Scientist: Which surface does this antibody Fv cover on its target, a GIY-YIG domain-containing protein from Vibrio?

Colleague: A largely helical patch, edged by strand and loop, mixing lysines and arginines with hydrophobic side chains. All structures and outcomes here are computed, with no experimental check.

Scientist: The target sequence is MEYDFEGLYFGDWKPWSSLSNSWKHQDIPQQFGIYGVYLLATFDSEEKVKPFAPENMPSDIIYIGMSSHIDRRLSSSHKAIKRYRKISGDRALEKLWVIKADSKWNNSKDKVEGQAYVAYWERLLLLNYVRAYKTFPLLNSQ

The starting Fv is VH: EVKLVESGGDLVKPGGSLKLSCAASGFTFSDSRMSWVRQTPDKRLEWVATIIDEDDETYYPDSVKGRFTISRDNAKNTLYLQIDSLKSEDTAIYFCARRDTKSDESYWGQGTSVTVSS VL: DIVMTQSPATLSVTPGDRVSLSCRASQTIAIFLHWYQQKSHESPRLLIKFASTLDSGIPSRFSGSGSGSDFTLSINSVEPEDVGVYYCQNAFGGRITFGGGTKLEIK

A model of the two together, with the target as the first chain:
């Protein structure tokens, strides 16, 4: 039971501009979760993309959030994307990369417990980032 | 094609007020991020105000907050900086700067000189 | 506000030298770092945007690197026209703070 904290399936970095409404998680079983976490980062080019691990996150991450529709693309009207465009300009979207993480609990009949695990993981990722860099990600600063 | 021309710099006494203008042409003014940046006599660049987008969201450093007010008139394509309670530390060349949100190109005017002296 | 710290304050070089200018932010600013060049009696000119992307028309001898809080501007082979002051700028959001500058001189 305590073992289930590790129930996120992290995908790979993908350019935000290349995502579609039916984005597929090829490293995750064919079931798309409803709840999950996503991370936004900025990389100048594909060659500059840094590896991601929950315990060793690159400083280039600018937002960590939950989604109730992790199987959908983050639209240009999404709160975080809209804020990023406003403060960084339209060309900055070309530098934006996304990791989505699906919850293994989305296959569970207990949606409330699944939501709680995703919320816990989101906060754990934020904590790990703050421990590494002594500040929240740029778009998470309240 | 893009042109920014500052005006309104003057010699003023401490405690006075001054309003700077920046006349703009060659771009869509209402969609722009615009800033005032000053260069002090020691050649340091100091950002003093930003206005972003149609929402006119404004930002100021603590050193000028409450004394400086950035605004714009989209009908006249003009950016303004109201400077109140002038201090000797406000002596500088004031530049109007624009970053194009679509191309990320940066444009600066030639500056207007403000001197605060007793 | 995010403090931008540049070093060295002055850099004296011979044409053809490879040089590096340092900029450090007081907290991570990801890739949101711009570099400007200012020549005597001119307004600042954008050189590098988003830490490493050259602005249009900038010679390829200029390059930028870094992300997070530590950034470098490099000039592969300095030319006499490169004399001036170089500023880094936090480019995230509306609070666009500047470093103190590095003056580049020819010996």
């Amino acid at each position: 039971m305590e073992y289930d904290f590790e129930g996120l399936y992290f995908g790979d970095w993908k350019p935000w501009s290349s995502l579609s409404n039916s984005w597929k998680h090829q490293d995750i079983p064919q079931q798309f979760g409803i709840y999950g976490v996503y991370l936004l980062a900025t990389f100048d080019s594909e060659e500059k993309v840094k590896p991601f691990a929950p315990e060793n996150m690159p400083s280039d991450i600018i937002y960590i959030g939950m989604s109730s529709h992790i199987d959908r693309r983050l639209s240009s009207s999404h709160k975080a994307i809209k804020r990023y465009r406003k403060i960084s300009g339209d060309r900055a979207l070309e530098k934006l990369w996304v990791i989505k993480a699906d919850s293994k609990w989305n296959n569970s009949k207990d949606k409330v417990e699944g939501q709680a695990y995703v919320a816990y993981w989101e906060r754990l990722l934020l904590l790990n980032y703050v421990r590494a860099y002594k500040t929240f990600p740029l778009l998470n600063s309240q | 094609e893009v042109k920014l021309v500052e005006s309104g710099g003057d010699l003023v006494k401490p405690g006075g007020s001054l309003k700077l203008s920046c006349a703009a042409s060659g771009f869509t003014f209402s969609d722009s991020r615009m800033s005032w940046v000053r260069q002090t006599p020691d050649k340091r660049l100091e950002w003093v105000a930003t206005i972003i987008d149609e929402d006119d969201e404004t930002y100021y450093p603590d050193s000028v907050k409450g004394r400086f007010t950035i605004s714009r008139d989209n009908a006249k394509n003009t950016l303004y900086l109201q400077i109140d309670s002038l201090k000797s530390e406000d002596t500088a060349i004031y530049f109007c700067a624009r970053r194009d949100t679509k191309s990320d190109e940066s444009y600066w005017g030639q500056g207007t000189s403000v001197t605060v002296s007793s | 506000d995010i403090v931008m710290t540049q070093s060295p304050a002055t850099l004296s070089v011979t044409p053809g030298d490879r040089v590096s200018l340092s900029c450090r932010a007081s907290q991570t600013i990801a890739i949101f770092l711009h570099w400007y060049q200012q020549k005597s009696h001119e307004s600042p000119r954008l050189l590098i945007k988003f830490a490493s992307t050259l602005d249009s028309g900038i010679p390829s001898r200029f390059s930028g690197s870094g992300s997070g809080s530590d950034f470098t501007l490099s000039i592969n082979s300095v030319e006499p026209e490169d004399v001036g002051v170089y500023y880094c700028q936090n480019a995230f959001g509306g609070r666009i703070t500047f470093g103190g500058g590095t003056k580049l001189e020819i010996k």

Numbering runs sequentially along each chain, with H: for heavy, L: for light and no prefix for the target. What does H:E57→D do?

Colleague: The mutant is predicted to bind far more weakly. H:E57, in CDR-H2, forms salt bridges with R83 and K86, whereas the aspartate version has no reliable placement on the target. The charge is unchanged, so the shorter reach is the likely problem.

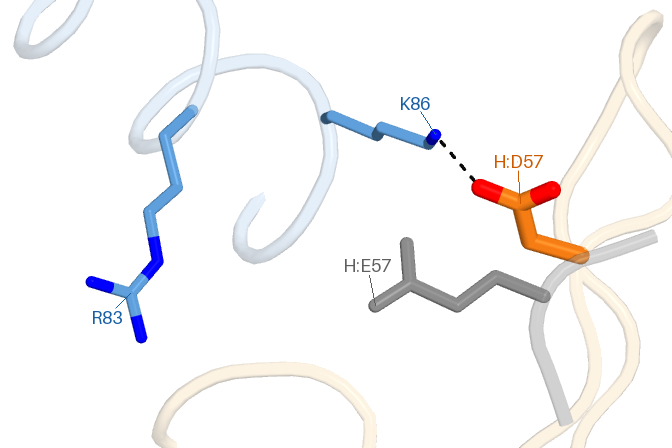
H:E57→D beside R83 and K86, with the old side chain gray, the new one orange and target residues blue. Throughout, dashed lines are the polar contacts of just the one model drawn; the description keeps to bonds found in a majority of the models.

Scientist: And L:F32→V, in CDR-L1?

Colleague: Predicted binding is much weaker. The ring lies against T42, Y84, S88 and L138, and with valine the docking becomes uncertain. A small branched side chain probably cannot span that patch.

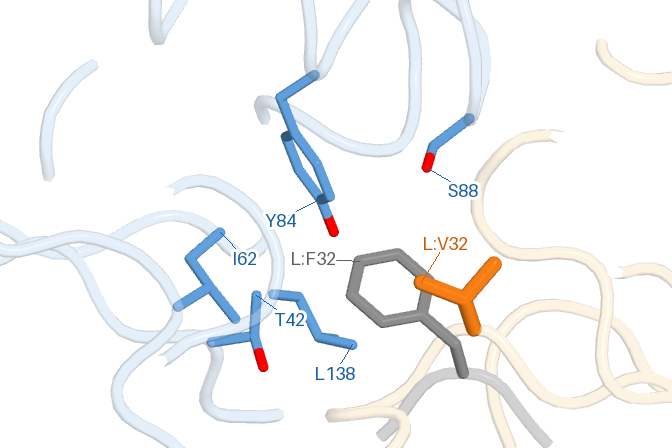
L:F32→V with T42, I62, Y84, S88 and L138.

Scientist: What about L:Q27→W in the same loop?

Colleague: It too is predicted to bind far more weakly. The glutamine only grazes T135 and L138, yet tryptophan leaves no dependable binding arrangement. Such light contacts don't explain the loss, though the bulky ring may fit poorly.

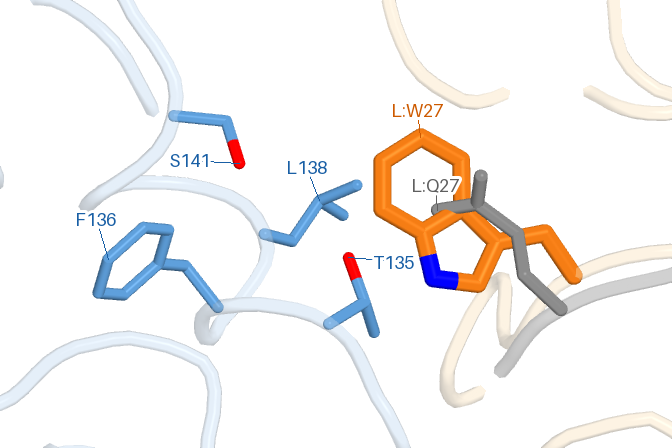
L:Q27→W near T135, F136, L138 and S141.

Scientist: How does H:E57→Q fare?

Colleague: Much weaker binding is predicted, again without a trustworthy complex. Glutamine keeps the length but lacks the charge for salt bridges to R83 and K86. Together with the aspartate mutant, this suggests the position needs both reach and negative charge.

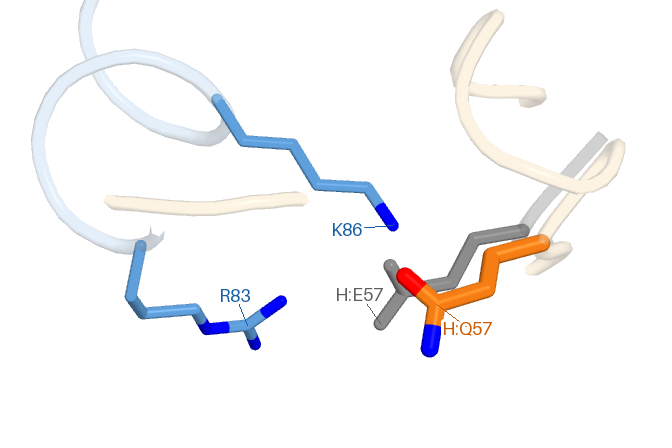
H:E57→Q laid onto the parent's pose, beside R83 and K86.

Scientist: What happens with H:D53→W, in CDR-H2?

Colleague: Predicted binding is about unchanged, so the parent stays. The aspartate just brushes K86, and the tryptophan makes no lasting contact. Little seems to be lost or gained.

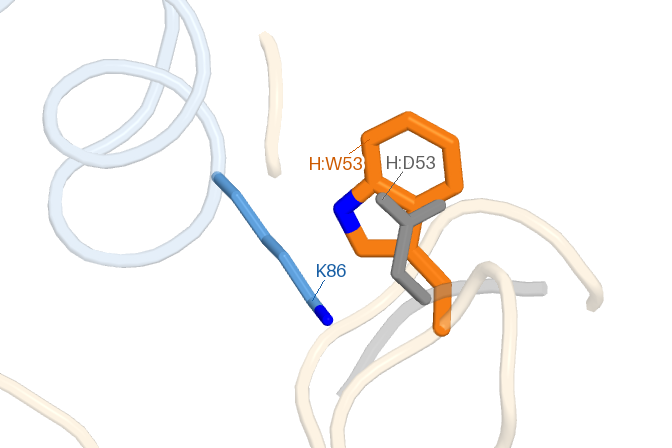
H:D53→W near K86.

Scientist: And H:R33→W, in CDR-H1?

Colleague: This mutant is expected to bind about as tightly as the parent, which we keep. The arginine's hydrogen bond to the I87 backbone goes, and tryptophan finds no stable replacement. H:E57 and H:Y59 also lose their bonds to R83, so the contacts don't account for the even result.

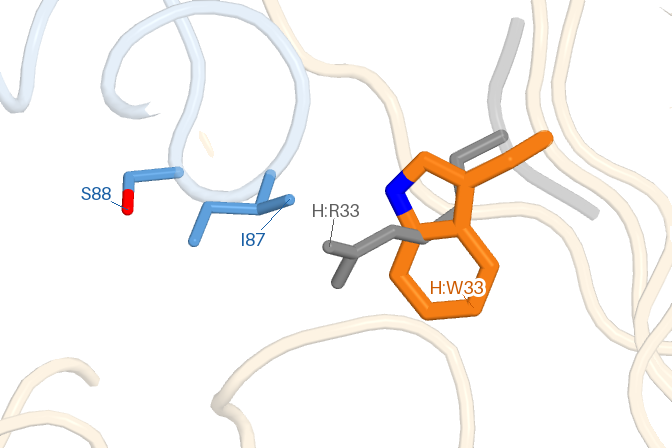
H:R33→W beside I87 and S88.

Scientist: What about H:R33→H?

Colleague: It is predicted to bind more tightly and becomes the parent. In place of arginine's bond to the I87 backbone, histidine hydrogen-bonds to the K86 backbone and rests against I87, although L:F32 loses contact with S88. A compact polar ring may suit this spot because it can bond and pack at once, which tryptophan does not manage.

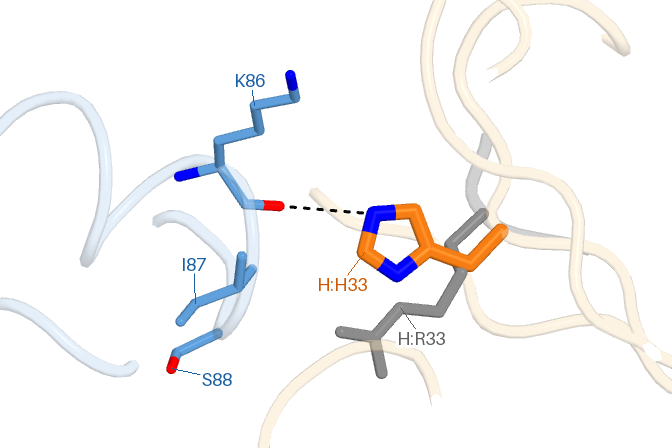
H:R33→H with K86, I87 and S88.

Scientist: On that parent, what does H:D104→G do?

Colleague: The prediction is far weaker binding. This CDR-H3 aspartate sits against R91, and with glycine the Fv has no well-defined position. Removing the side chain takes away that contact and might also loosen the loop.

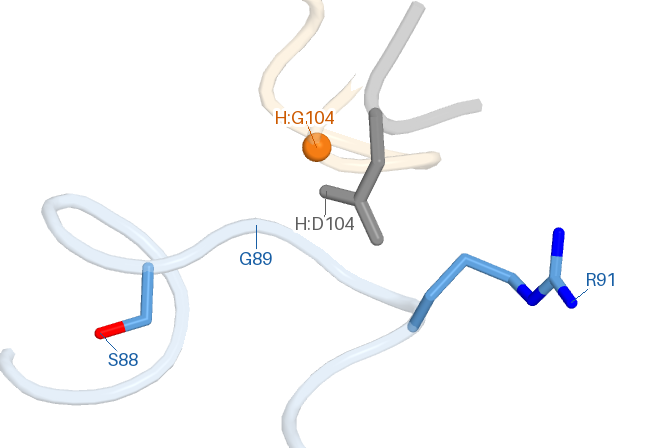
H:D104→G laid onto the parent's pose, near S88, G89 and R91.

Scientist: And L:I31→T, in CDR-L1?

Colleague: That mutant is predicted to bind much more weakly. Isoleucine nestles against T42 and K95, while the threonine version cannot be placed with confidence. Threonine is also branched but smaller and polar, so hydrophobic bulk appears to matter.

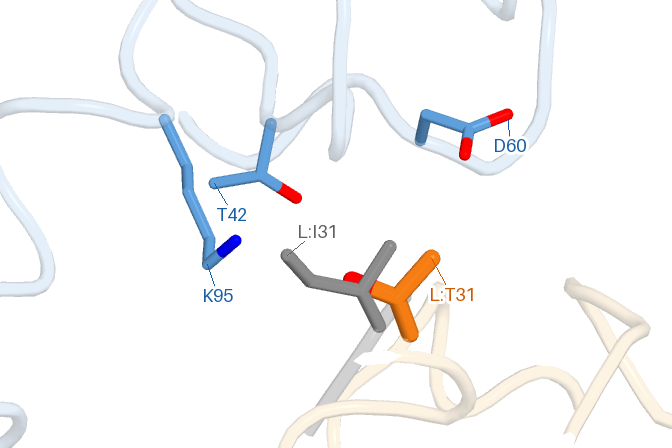
L:I31→T laid onto the parent's pose, near T42, D60 and K95.

Scientist: What comes of H:Y59→M, in CDR-H2?

Colleague: Weaker predicted binding, so the parent stands. Tyrosine hydrogen-bonds to R83, which methionine, lacking a hydroxyl, only skims. A salt bridge to K86 also shifts from H:D53 to H:D55, but the lost hydrogen bond is the simpler explanation.

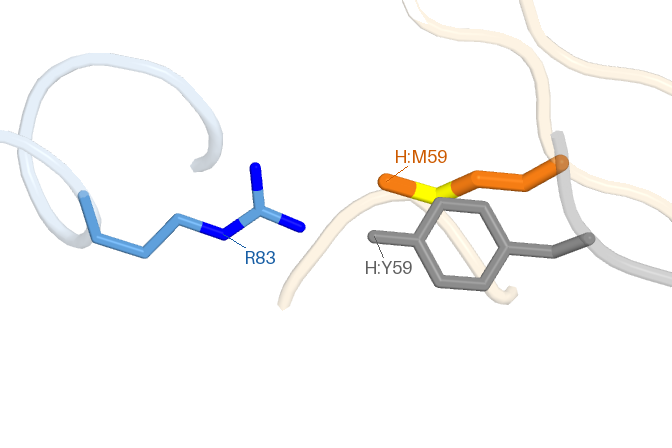
H:Y59→M beside R83.

Scientist: How about L:F92→I, in CDR-L3?

Colleague: It is predicted to bind far more weakly. Phenylalanine covers I87, L138 and L139, and isoleucine leaves the complex poorly defined. Hydrophobicity alone seems insufficient, and the broad ring probably fits these three side chains better.

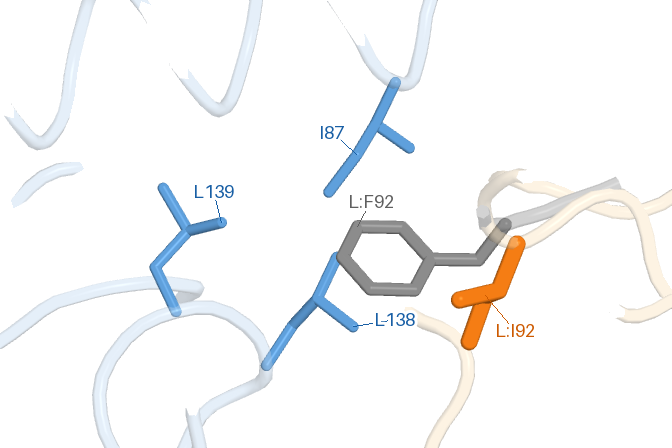
L:F92→I with I87, L138 and L139.

Scientist: And H:D104→K?

Colleague: Predicted binding weakens sharply, with no credible docking to replace the aspartate's contact with R91. Lysine could be repelled by that arginine. Since glycine fares badly too, though, the common cause may be losing the short acidic side chain.

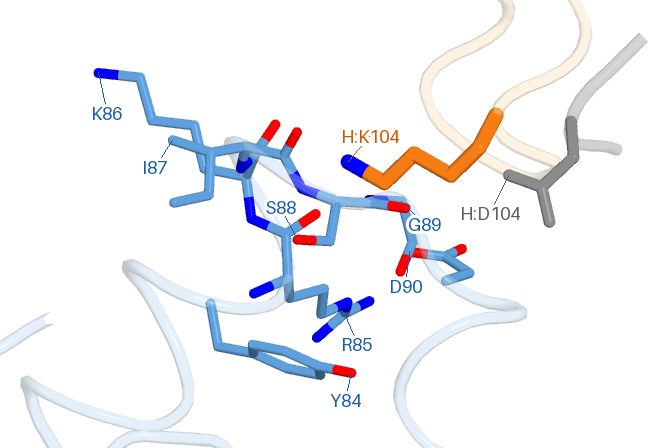
H:D104→K laid onto the parent's pose, beside the stretch from Y84 to D90.

Scientist: What does L:A51→I do in CDR-L2?

Colleague: The mutant is predicted to bind more tightly, and it is the new parent. Alanine has no consistent contact, while isoleucine lightly touches D44, and L:I31 gains packing against F43. However, three hydrogen bonds go: L:S52 to K48, L:T53 to D44 and framework L:S67 to D60. Snugger packing may outweigh them, but the contacts don't settle it.

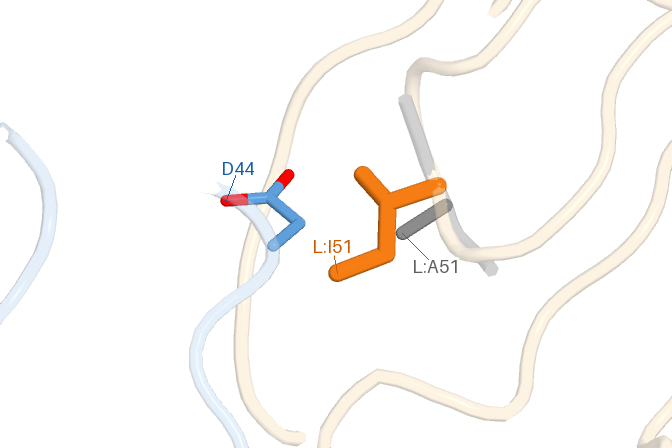
L:A51→I beside D44.

Scientist: And L:T53→E, in the same loop?

Colleague: Tighter binding is predicted, so this substitution is carried forward. Threonine scarcely reaches K95, whereas glutamate forms salt bridges with both R91 and K95. A long acidic side chain plausibly suits that basic pair. Meanwhile H:I52 gains contact with K86, and H:D53 loses its packing and salt bridge there.

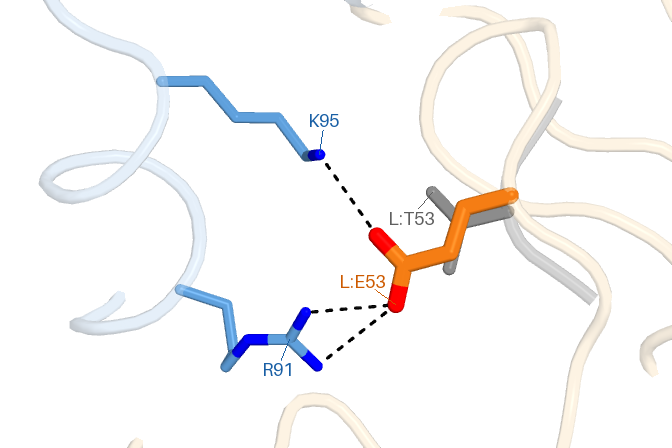
L:T53→E with R91 and K95.

Scientist: Which design is best overall?

Colleague: The one combining H:R33→H, L:A51→I and L:T53→E. It is predicted to bind far more tightly than the starting Fv, with a confidently modelled interface. Its sequence is VH: EVKLVESGGDLVKPGGSLKLSCAASGFTFSDSHMSWVRQTPDKRLEWVATIIDEDDETYYPDSVKGRFTISRDNAKNTLYLQIDSLKSEDTAIYFCARRDTKSDESYWGQGTSVTVSS VL: DIVMTQSPATLSVTPGDRVSLSCRASQTIAIFLHWYQQKSHESPRLLIKFISELDSGIPSRFSGSGSGSDFTLSINSVEPEDVGVYYCQNAFGGRITFGGGTKLEIK

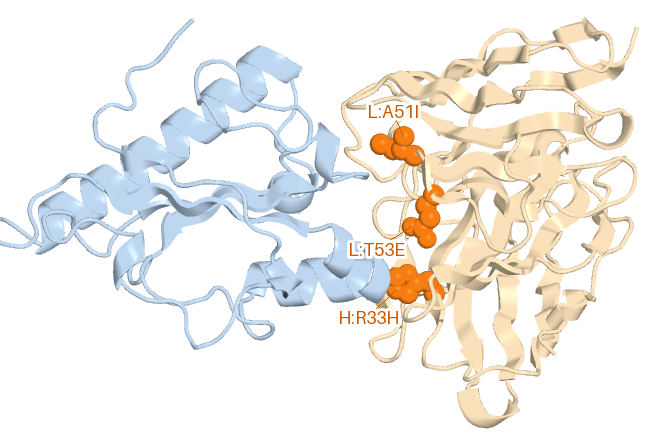
The final complex, with the target pale blue, the binder pale orange and side chains that differ from the start as orange spheres.

Scientist: So what does this target want from a binder?

Colleague: The predictions favor glutamates that reach two basic pairs: H:E57 for R83 and K86, and L:E53 for R91 and K95. They also favor a hydrogen-bonding tyrosine at H:59, aspartate at H:104 against R91, and histidine at H:33 beside K86 and I87. For packing, they prefer aromatic rings at L:32 and L:92, around Y84, I87, L138 and L139, and isoleucines at L:31 and L:51, by the stretch from T42 to D44.

They argue against shortening or neutralizing H:E57, shrinking L:I31, L:F32 or L:F92, and putting methionine at H:59, glycine or lysine at H:104, or tryptophan at L:27.